# Shaping a nanobody against a SURP motif domain

The target is a SURP motif domain-containing protein from Bilateria, possibly a single domain of it: MPSIDVIQTPIEDGKLTTEEVPTTKPSIGIIYPPPEVRNIVDKTASFVARNGPEFENRIRQNEVNNPKFNFLQPTDAYHGYYQHKVEEFKQGRGTL

The starting binder is a nanobody (VHH) of 126 residues: QVQLVESGGGLVQAGGSLRLSCAASGRTDSIGRMGWFRQAPGKEREIVGAINLLSDDTYYADSVRGRVTISRDYAQNTVYLQMNSLKPEDTAVYYCAAGFYSSLGGSGNIFTYQYWGQGTQVTVSS

Folding the sequences together gives this model.
Amino acid sequence: MPSIDVIQTPIEDGKLTTEEVPTTKPSIGIIYPPPEVRNIVDKTASFVARNGPEFENRIRQNEVNNPKFNFLQPTDAYHGYYQHKVEEFKQGRGTL
Amino acid sequence: QVQLVESGGGLVQAGGSLRLSCAASGRTDSIGRMGWFRQAPGKEREIVGAINLLSDDTYYADSVRGRVTISRDYAQNTVYLQMNSLKPEDTAVYYCAAGFYSSLGGSGNIFTYQYWGQGTQVTVSS
Repeated sequence: MPSIDVIQTPIEDGKLTTEEVPTTKPSIGIIYPPPEVRNIVDKTASFVARNGPEFENRIRQNEVNNPKFNFLQPTDAYHGYYQHKVEEFKQGRGTL
Repeated sequence: QVQLVESGGGLVQAGGSLRLSCAASGRTDSIGRMGWFRQAPGKEREIVGAINLLSDDTYYADSVRGRVTISRDYAQNTVYLQMNSLKPEDTAVYYCAAGFYSSLGGSGNIFTYQYWGQGTQVTVSS
């Protein structure tokens, strides 16, 4: 009994079907921060989406020693969630 | 383009309290920090305190530390300055200011604020 069959190649496949999820997440998905952290992340993401990456760099540099902004560092567990929210706000789909 | 309007100033006895309000309107989604400044006659404008609008962290000048509190109301785009234990030397015009960058470091530098209110007078009588 075949399990989930990948033979679905033709349609979607013959198309860049299985082009790798060009999604933001490299693997397991987004780690959701707790509400108080999420509030700061969402506000920052909205601000960056509206004002541009030079503002993101300024915040990252000026808050480098502030744990509340650790999510701006690529190594932080919530960085992926932050990047996802920035993209959502850029596309007009974000909510605060 | 952001407009800032202060209110709540007035005459108060030494030891008293006042709450100042700063209502922001216009394109407020581009401001990341708000500050309160004051200027007494014959003196330079000086910071009272500032709030990072992304984190809600606050900074207070030493001359007022422990006697003032900055808070905000997101729904009304309003920032407050609660002043307690007022002294005659607190007599000044108080200004609300807004800047694009959120950092509290250097928040006393008036040139980092792009928008200013017209000020509200606070007079503390002995």

Residues are numbered sequentially along each chain, not by an antibody scheme. All structures and outcomes here come from a structural model, so the effects are plausible predictions that no experiment has checked.

The site is mostly helical. The target offers hydrophobic side chains at I40, F47, F55 and I59, among polar ones such as K43, R50, N51, R58, N62 and E63, and a loop adds N66, K68 and F69. The nanobody initially meets R50 with CDR1, the stretch from K43 to F47 and the target's loop with CDR2, and F55, R58 and N62 with CDR3. Each mutant is made from, and compared with, the best design so far, called the incumbent.

## CDR1 and the edge near R50 and N51

The first mutant, S30G, is predicted to impair binding. In CDR1, both serine and glycine only graze the target's F47 and N51. The visible change is in CDR3, where Y101 loses its packing on the target's F55 and its hydrogen bond to R58. Glycine may loosen CDR1 enough to disturb the neighbouring loop.

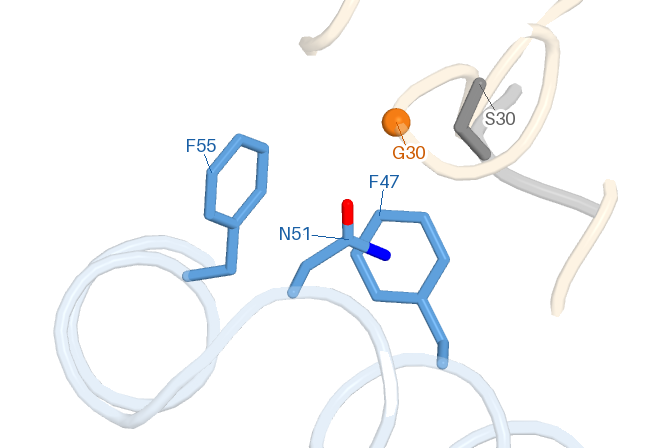
S30G near the target's F47, N51 and F55, with the old side chain in gray, the new in orange and target residues in blue. These views use one predicted model apiece and draw its polar contacts as dashes; the text goes by what most predictions agree on, which may be fewer bonds.

D29L/S55W is far inferior by the score, and the model cannot place it on the target with confidence. In the incumbent, D29 packs against the target's R50 and forms a salt bridge with it, while S55 in CDR2 rests on the target's F69. Leucine removes the charge and tryptophan demands much more room. Either could be responsible.

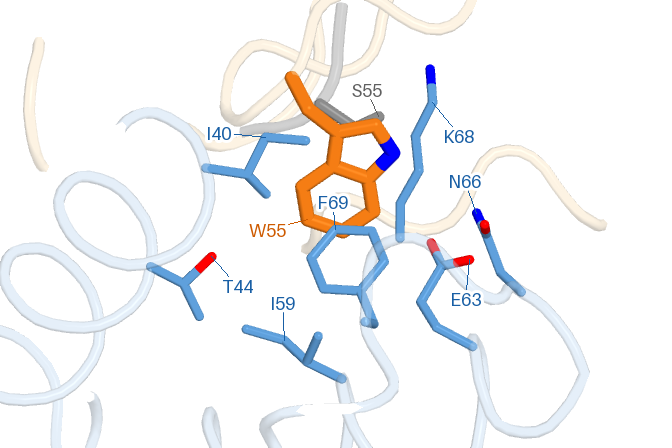
S55W laid onto the earlier pose, among the target's I40, T44, I59, E63, N66, K68 and F69.

## CDR2 and CDR3 across the site

A large loss of binding is predicted for D57N/Y101L, which also lacks a reliable pose. The binder's D57 normally hydrogen-bonds to the target's N66 and forms a salt bridge with K68. Asparagine keeps the shape but not the charge. Leucine at binder position 101 gives up the ring and hydroxyl of a tyrosine that engages the target's F55 and R58. Two sets of contacts are thus put at risk together.

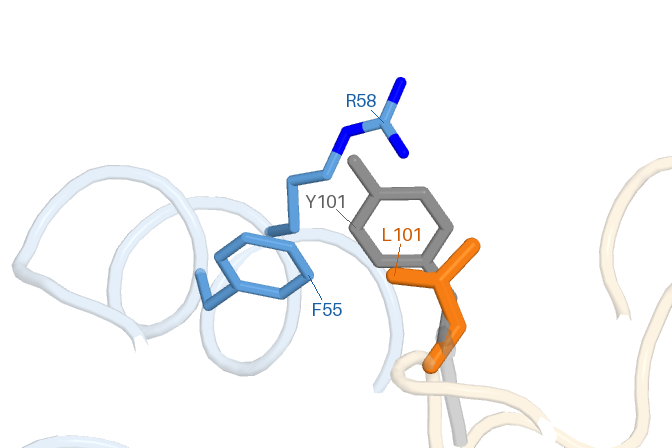
Y101L beside the target's F55 and R58.

L54A/S103V is likewise predicted to impair binding severely, and its placement is uncertain. The incumbent's L54 packs against four target residues, K43, T44, F47 and F69, and alanine is probably too short to fill that space. However, valine also replaces a CDR3 serine lying against the target's N62, so the loss cannot be assigned to the alanine alone.

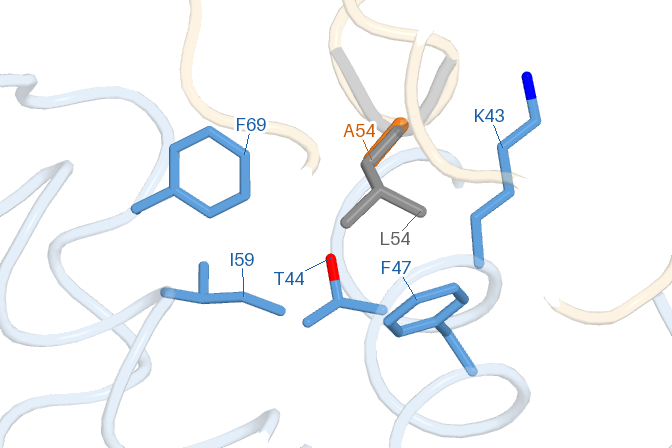
L54A laid onto the earlier pose, with the target's K43, T44, F47, I59 and F69.

With L54M/D57G, the result is again far inferior by the score, with no dependable pose. Methionine preserves hydrophobicity but exchanges leucine's compact branch for a longer, flexible chain. Glycine removes the side chain that holds the target's N66 and K68. The pair does not reveal whether methionine alone would be tolerated.

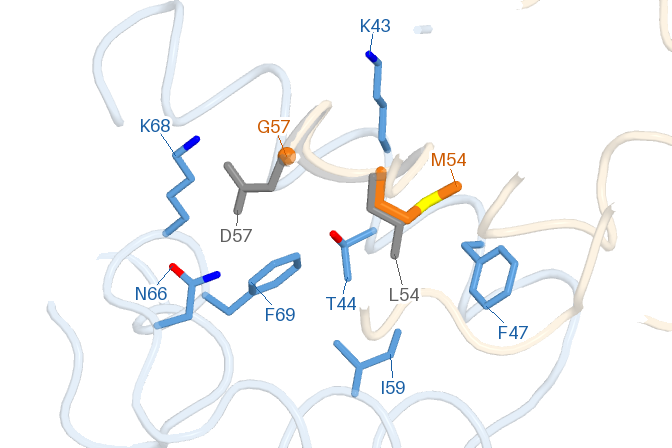
L54M/D57G laid onto the earlier pose, with the target's K43, T44, F47, I59, N66, K68 and F69.

I110P leaves predicted binding essentially unchanged. Neither residue at this CDR3 position makes a lasting contact with the target, and the loop appears to accept proline's restricted backbone. The mutation is not kept.

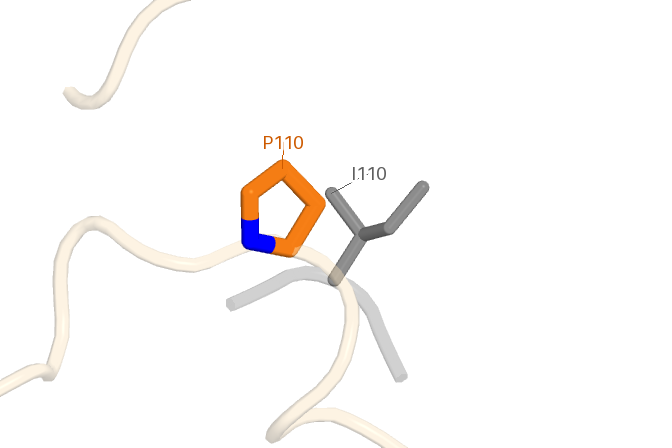
I110P, with no target residue close enough to be drawn.

S55Y/S102A is predicted to impair binding greatly and yields no trustworthy pose. The binder's S102 only brushes the target's I59 and E63, so alanine removes little direct contact. Tyrosine puts a large ring where a small serine meets the target's F69. Crowding there is a reasonable suspicion, although this pair cannot establish it.

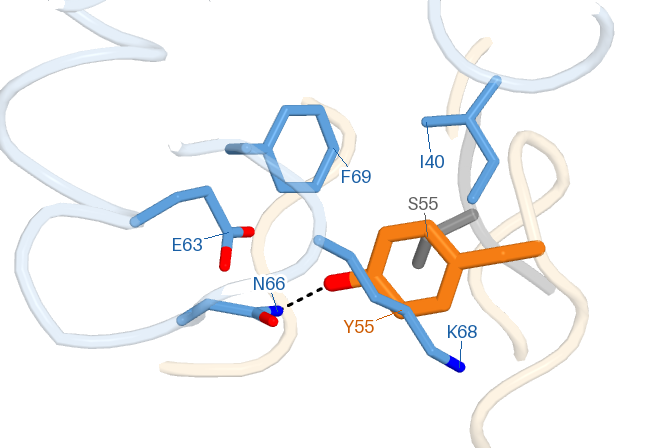
S55Y among the target's I40, E63, N66, K68 and F69.

By the score, N52D/S103L is about level with the incumbent. In CDR2, N52 hydrogen-bonds to the target's E63, whereas aspartate sets one negative charge beside another. In CDR3, leucine packs on the target's R58 and Q61 instead of serine's partner, N62.

Elsewhere, the binder's S30 gains a hydrogen bond to the target's N51. Y101 trades its packing on the target's F55 and its bond to R58 for packing on F47 and I59. New contacts may be offsetting the repulsion, but neither mutation is carried forward.

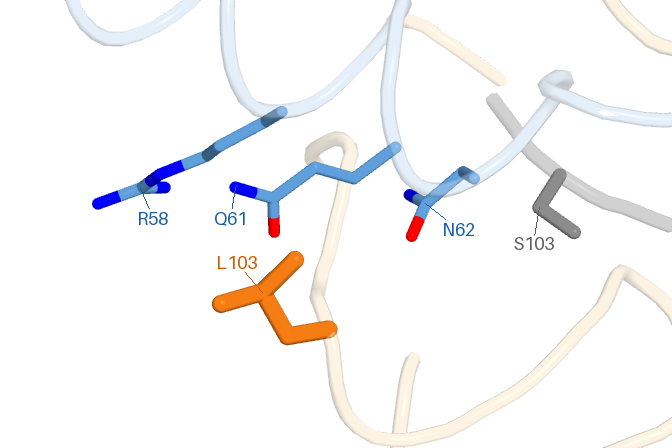
S103L with the target's R58, Q61 and N62, the old binder laid onto the new pose.

S30N/L54K is far inferior by the score and cannot be docked convincingly. Asparagine enlarges a residue that hardly reaches the target's F47 and N51. Lysine brings a positive charge between the target's F47 and F69 and close to its K43, where both burial and repulsion could be costly. That seems the likelier cause, though the two mutations are not separated. The starting design remains the incumbent.

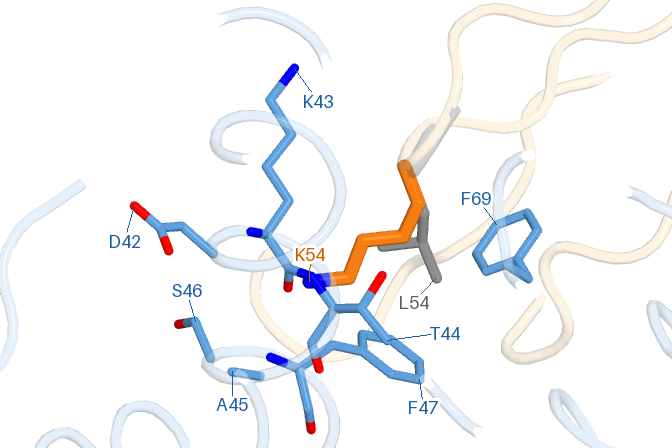
L54K laid onto the earlier pose, with the target's D42, K43, T44, A45, S46, F47 and F69.

## CDR1 and CDR3 along the helices

D29S/R33Y is predicted to improve binding greatly and becomes the incumbent. Binder position 29 gives up the salt bridge to the target's R50 and makes a backbone hydrogen bond to N51. R33 has no steady target contact, and its replacement only skims the target's N62 and E63.

The binder's Y101 also rearranges. It loses its packing on the target's F55 and its earlier hydrogen bond to R58, but gains packing on I59 and N62 and a backbone hydrogen bond to R58. Framework residue Y74 stops packing on the target's K43. The gain may come from a better seating of CDR3, but neither mutation can claim it alone. The salt bridge is evidently dispensable in this combination.

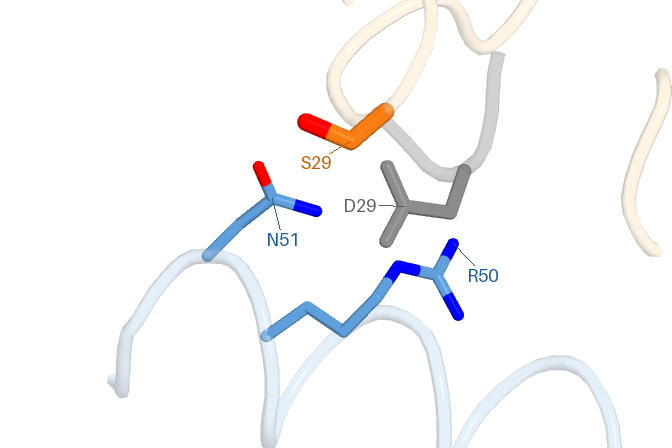
D29S beside the target's R50 and N51.

S29Y/S103Y is superior by the score, and both mutations are carried forward. Y29 keeps the backbone hydrogen bond to the target's N51 and adds packing on R50 and N51. S103 has no steady contact in the incumbent, whereas Y103 reaches the target's R58 and Q61. Long polar side chains offer methylene groups and flat ends for a ring to lie against, which probably explains why tyrosine suits these surfaces. How the gain divides between the two is unknown.

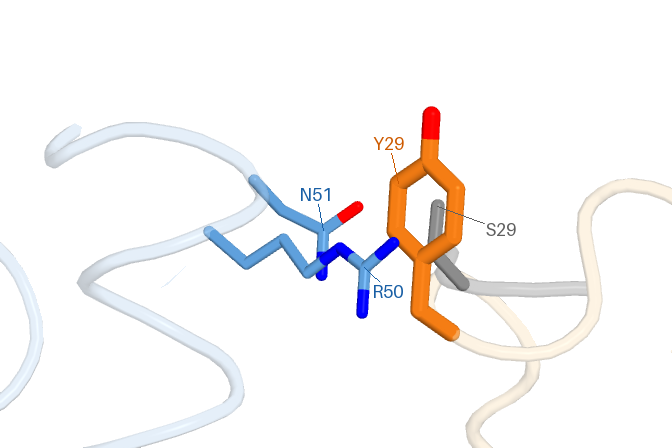
S29Y against the target's R50 and N51.

The model predicts that Y101I/Y103I impairs binding. By now the binder's Y101 packs on the target's F47, R58, I59 and N62, with a backbone hydrogen bond to R58 and another hydrogen bond to E63. Isoleucine retains only the packing on F47 and I59, and I103 loses steady contact altogether. Hydrogen bonds from the binder's S30 to N51 and from its S102 to N62 also disappear. Hydrophobicity alone seems a poor substitute for tyrosine's reach and polarity, so both tyrosines stay.

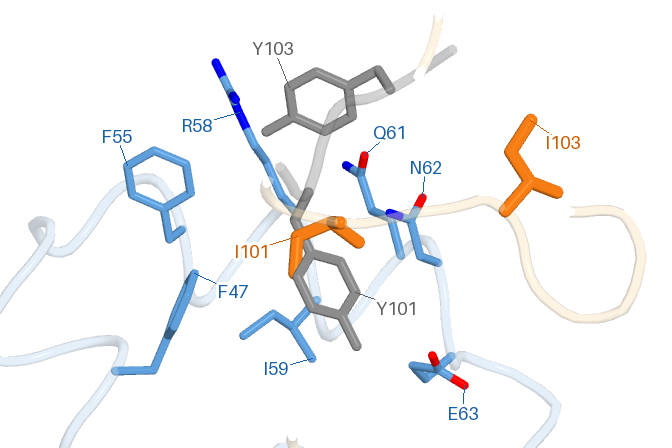
Y101I/Y103I with the target's F47, F55, R58, I59, Q61, N62 and E63.

G108T is predicted to improve binding and gives a new incumbent. Neither glycine nor threonine at this CDR3 position holds a contact with the target. Instead, the binder's G106 gains a backbone hydrogen bond to the target's N62, and S55 gains packing on I40, while L54 loses packing on I59. Threonine allows fewer backbone conformations than glycine and may steady the loop in a useful shape, though the contacts do not establish a mechanism.

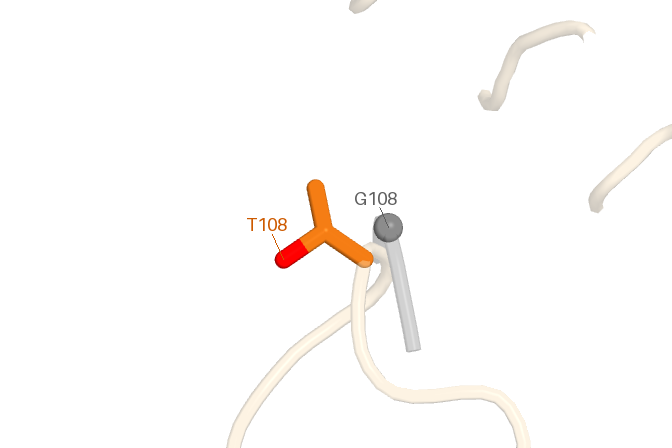
G108T, with no target residue near enough to be shown.

## CDR1 and CDR2 around F47 and F69

On its own, S55F is far inferior by the score, and the model finds no convincing pose. The binder's serine fits against the target's I40 and F69. Such hydrophobic neighbours might seem to invite a ring, but there is probably no room for one. This single mutation supports crowding as an explanation for the earlier tryptophan and tyrosine mutants too.

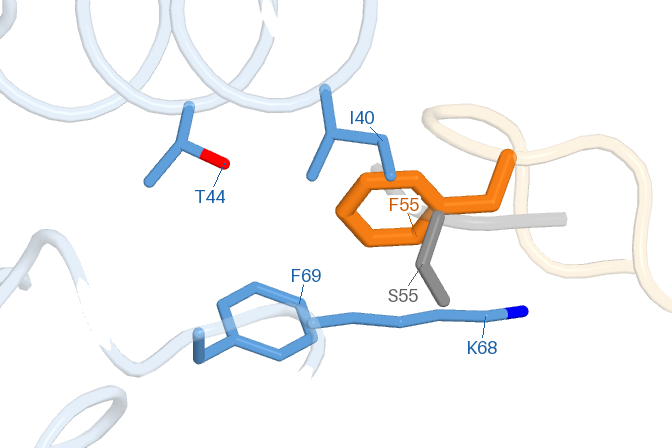
The binder's S55F among the target's I40, T44, K68 and F69.

G32F/D56W is predicted to impair binding sharply, leaving the pose unresolved. G32 in CDR1 just touches the target's F47, and a phenyl ring may not fit there. Tryptophan in CDR2 adds bulk and removes the salt bridge between D56 and the target's K43. Either change could account for the loss.

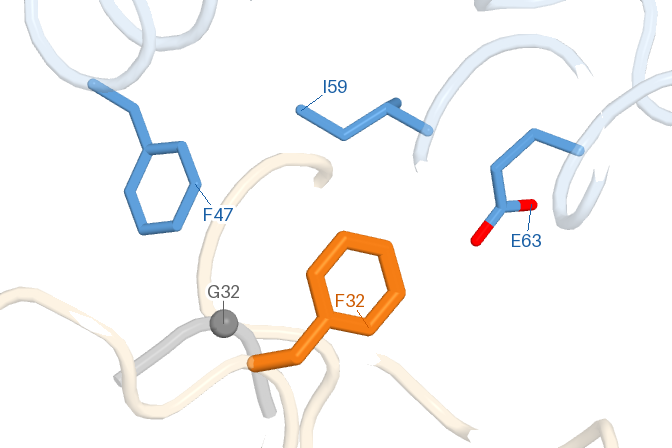
G32F near the target's F47, I59 and E63.

L54Y is far inferior by the score, again without a secure pose. Here nothing else changes, so the loss belongs to this position. The hollow formed by the target's K43, T44, F47 and F69 appears to accommodate leucine but not a longer, rigid ring with a polar tip.

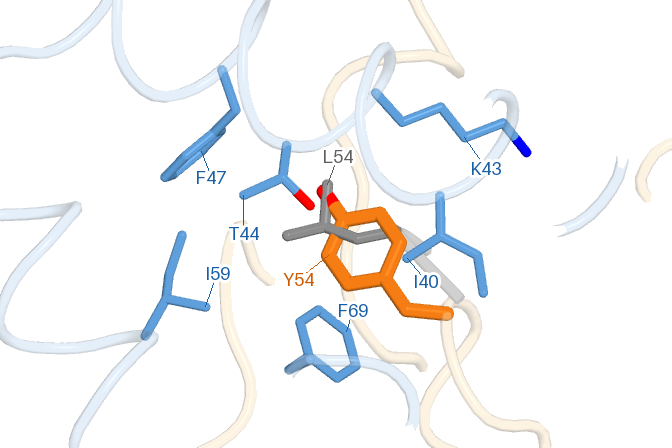
L54Y among the target's I40, K43, T44, F47, I59 and F69.

Y29W makes little difference to predicted binding. Tryptophan keeps the packing on the target's R50 and the backbone hydrogen bond to N51, but no longer packs on N51. This edge seems open enough for either ring, and the incumbent keeps tyrosine.

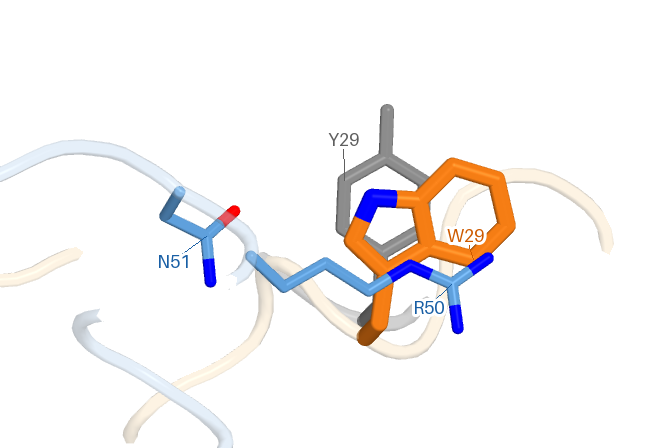
Y29W beside the target's R50 and N51.

For L54A/Y103F, the prediction is a large loss of binding, with no reliable placement. Phenylalanine preserves the ring that lies on the target's R58 and Q61 and removes only a hydroxyl. Alanine removes most of the side chain that meets the target's K43, T44, F47 and F69. Both mutants containing L54A fare badly, which points toward the alanine, although it is never tested alone.

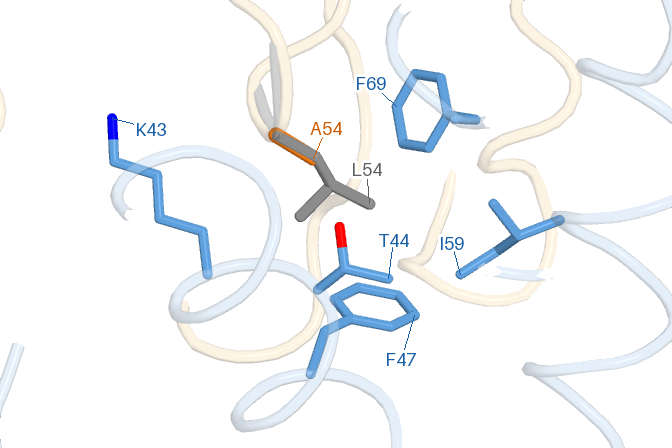
L54A laid onto the earlier pose, beside the target's K43, T44, F47, I59 and F69.

## The whole interface

The best design carries D29Y/R33Y/S103Y/G108T. It is far superior to the start by the score, and its interface is modelled with confidence.

Its sequence is: QVQLVESGGGLVQAGGSLRLSCAASGRTYSIGYMGWFRQAPGKEREIVGAINLLSDDTYYADSVRGRVTISRDYAQNTVYLQMNSLKPEDTAVYYCAAGFYSYLGGSTNIFTYQYWGQGTQVTVSS

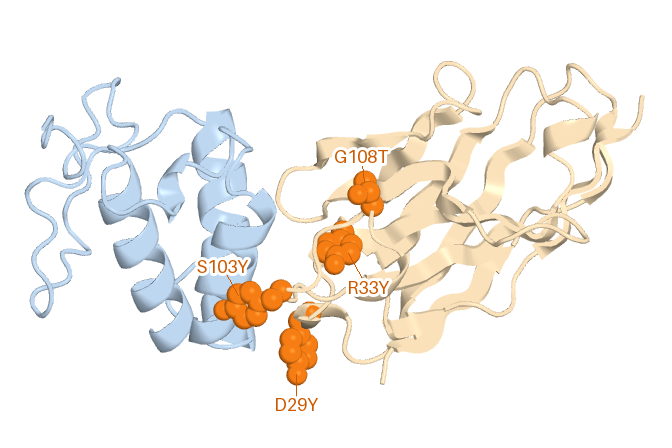
The final complex, with the target in pale blue, the binder in pale orange and the side chains that differ from the start as orange spheres.

In CDR2, the predictions favor a close fit: leucine at binder position 54 against the target's K43, T44, F47 and F69, and a small residue at 55 against I40 and F69. Around them, the binder's N52 bonds to E63, D56 pairs with K43, and D57 engages N66 and K68. These polar contacts persist in the best design, though none is tested alone.

Along the helices, the predictions favor aromatic reach combined with hydrogen bonding. The binder's Y101 covers the target's F47, F55, I59 and N62 and bonds to R58 and E63. Y103 lies on R58 and Q61, and tyrosine or tryptophan at 29 lies on R50, with S30 bonding to N51. The CDR3 backbone holds the target's N62 through S102 and G106. Two residues with little or no contact also belong to the favored design: Y33, introduced as part of a pair, and T108, which helps on its own.

The clearest things to avoid are aromatic rings at binder positions 54 and 55 and glycine at 30. With less certainty, because the evidence comes from paired mutations, the predictions also argue against shrinking or charging L54, removing the CDR2 aspartates, enlarging G32, and exchanging the tyrosines at 101 and 103 for aliphatic side chains.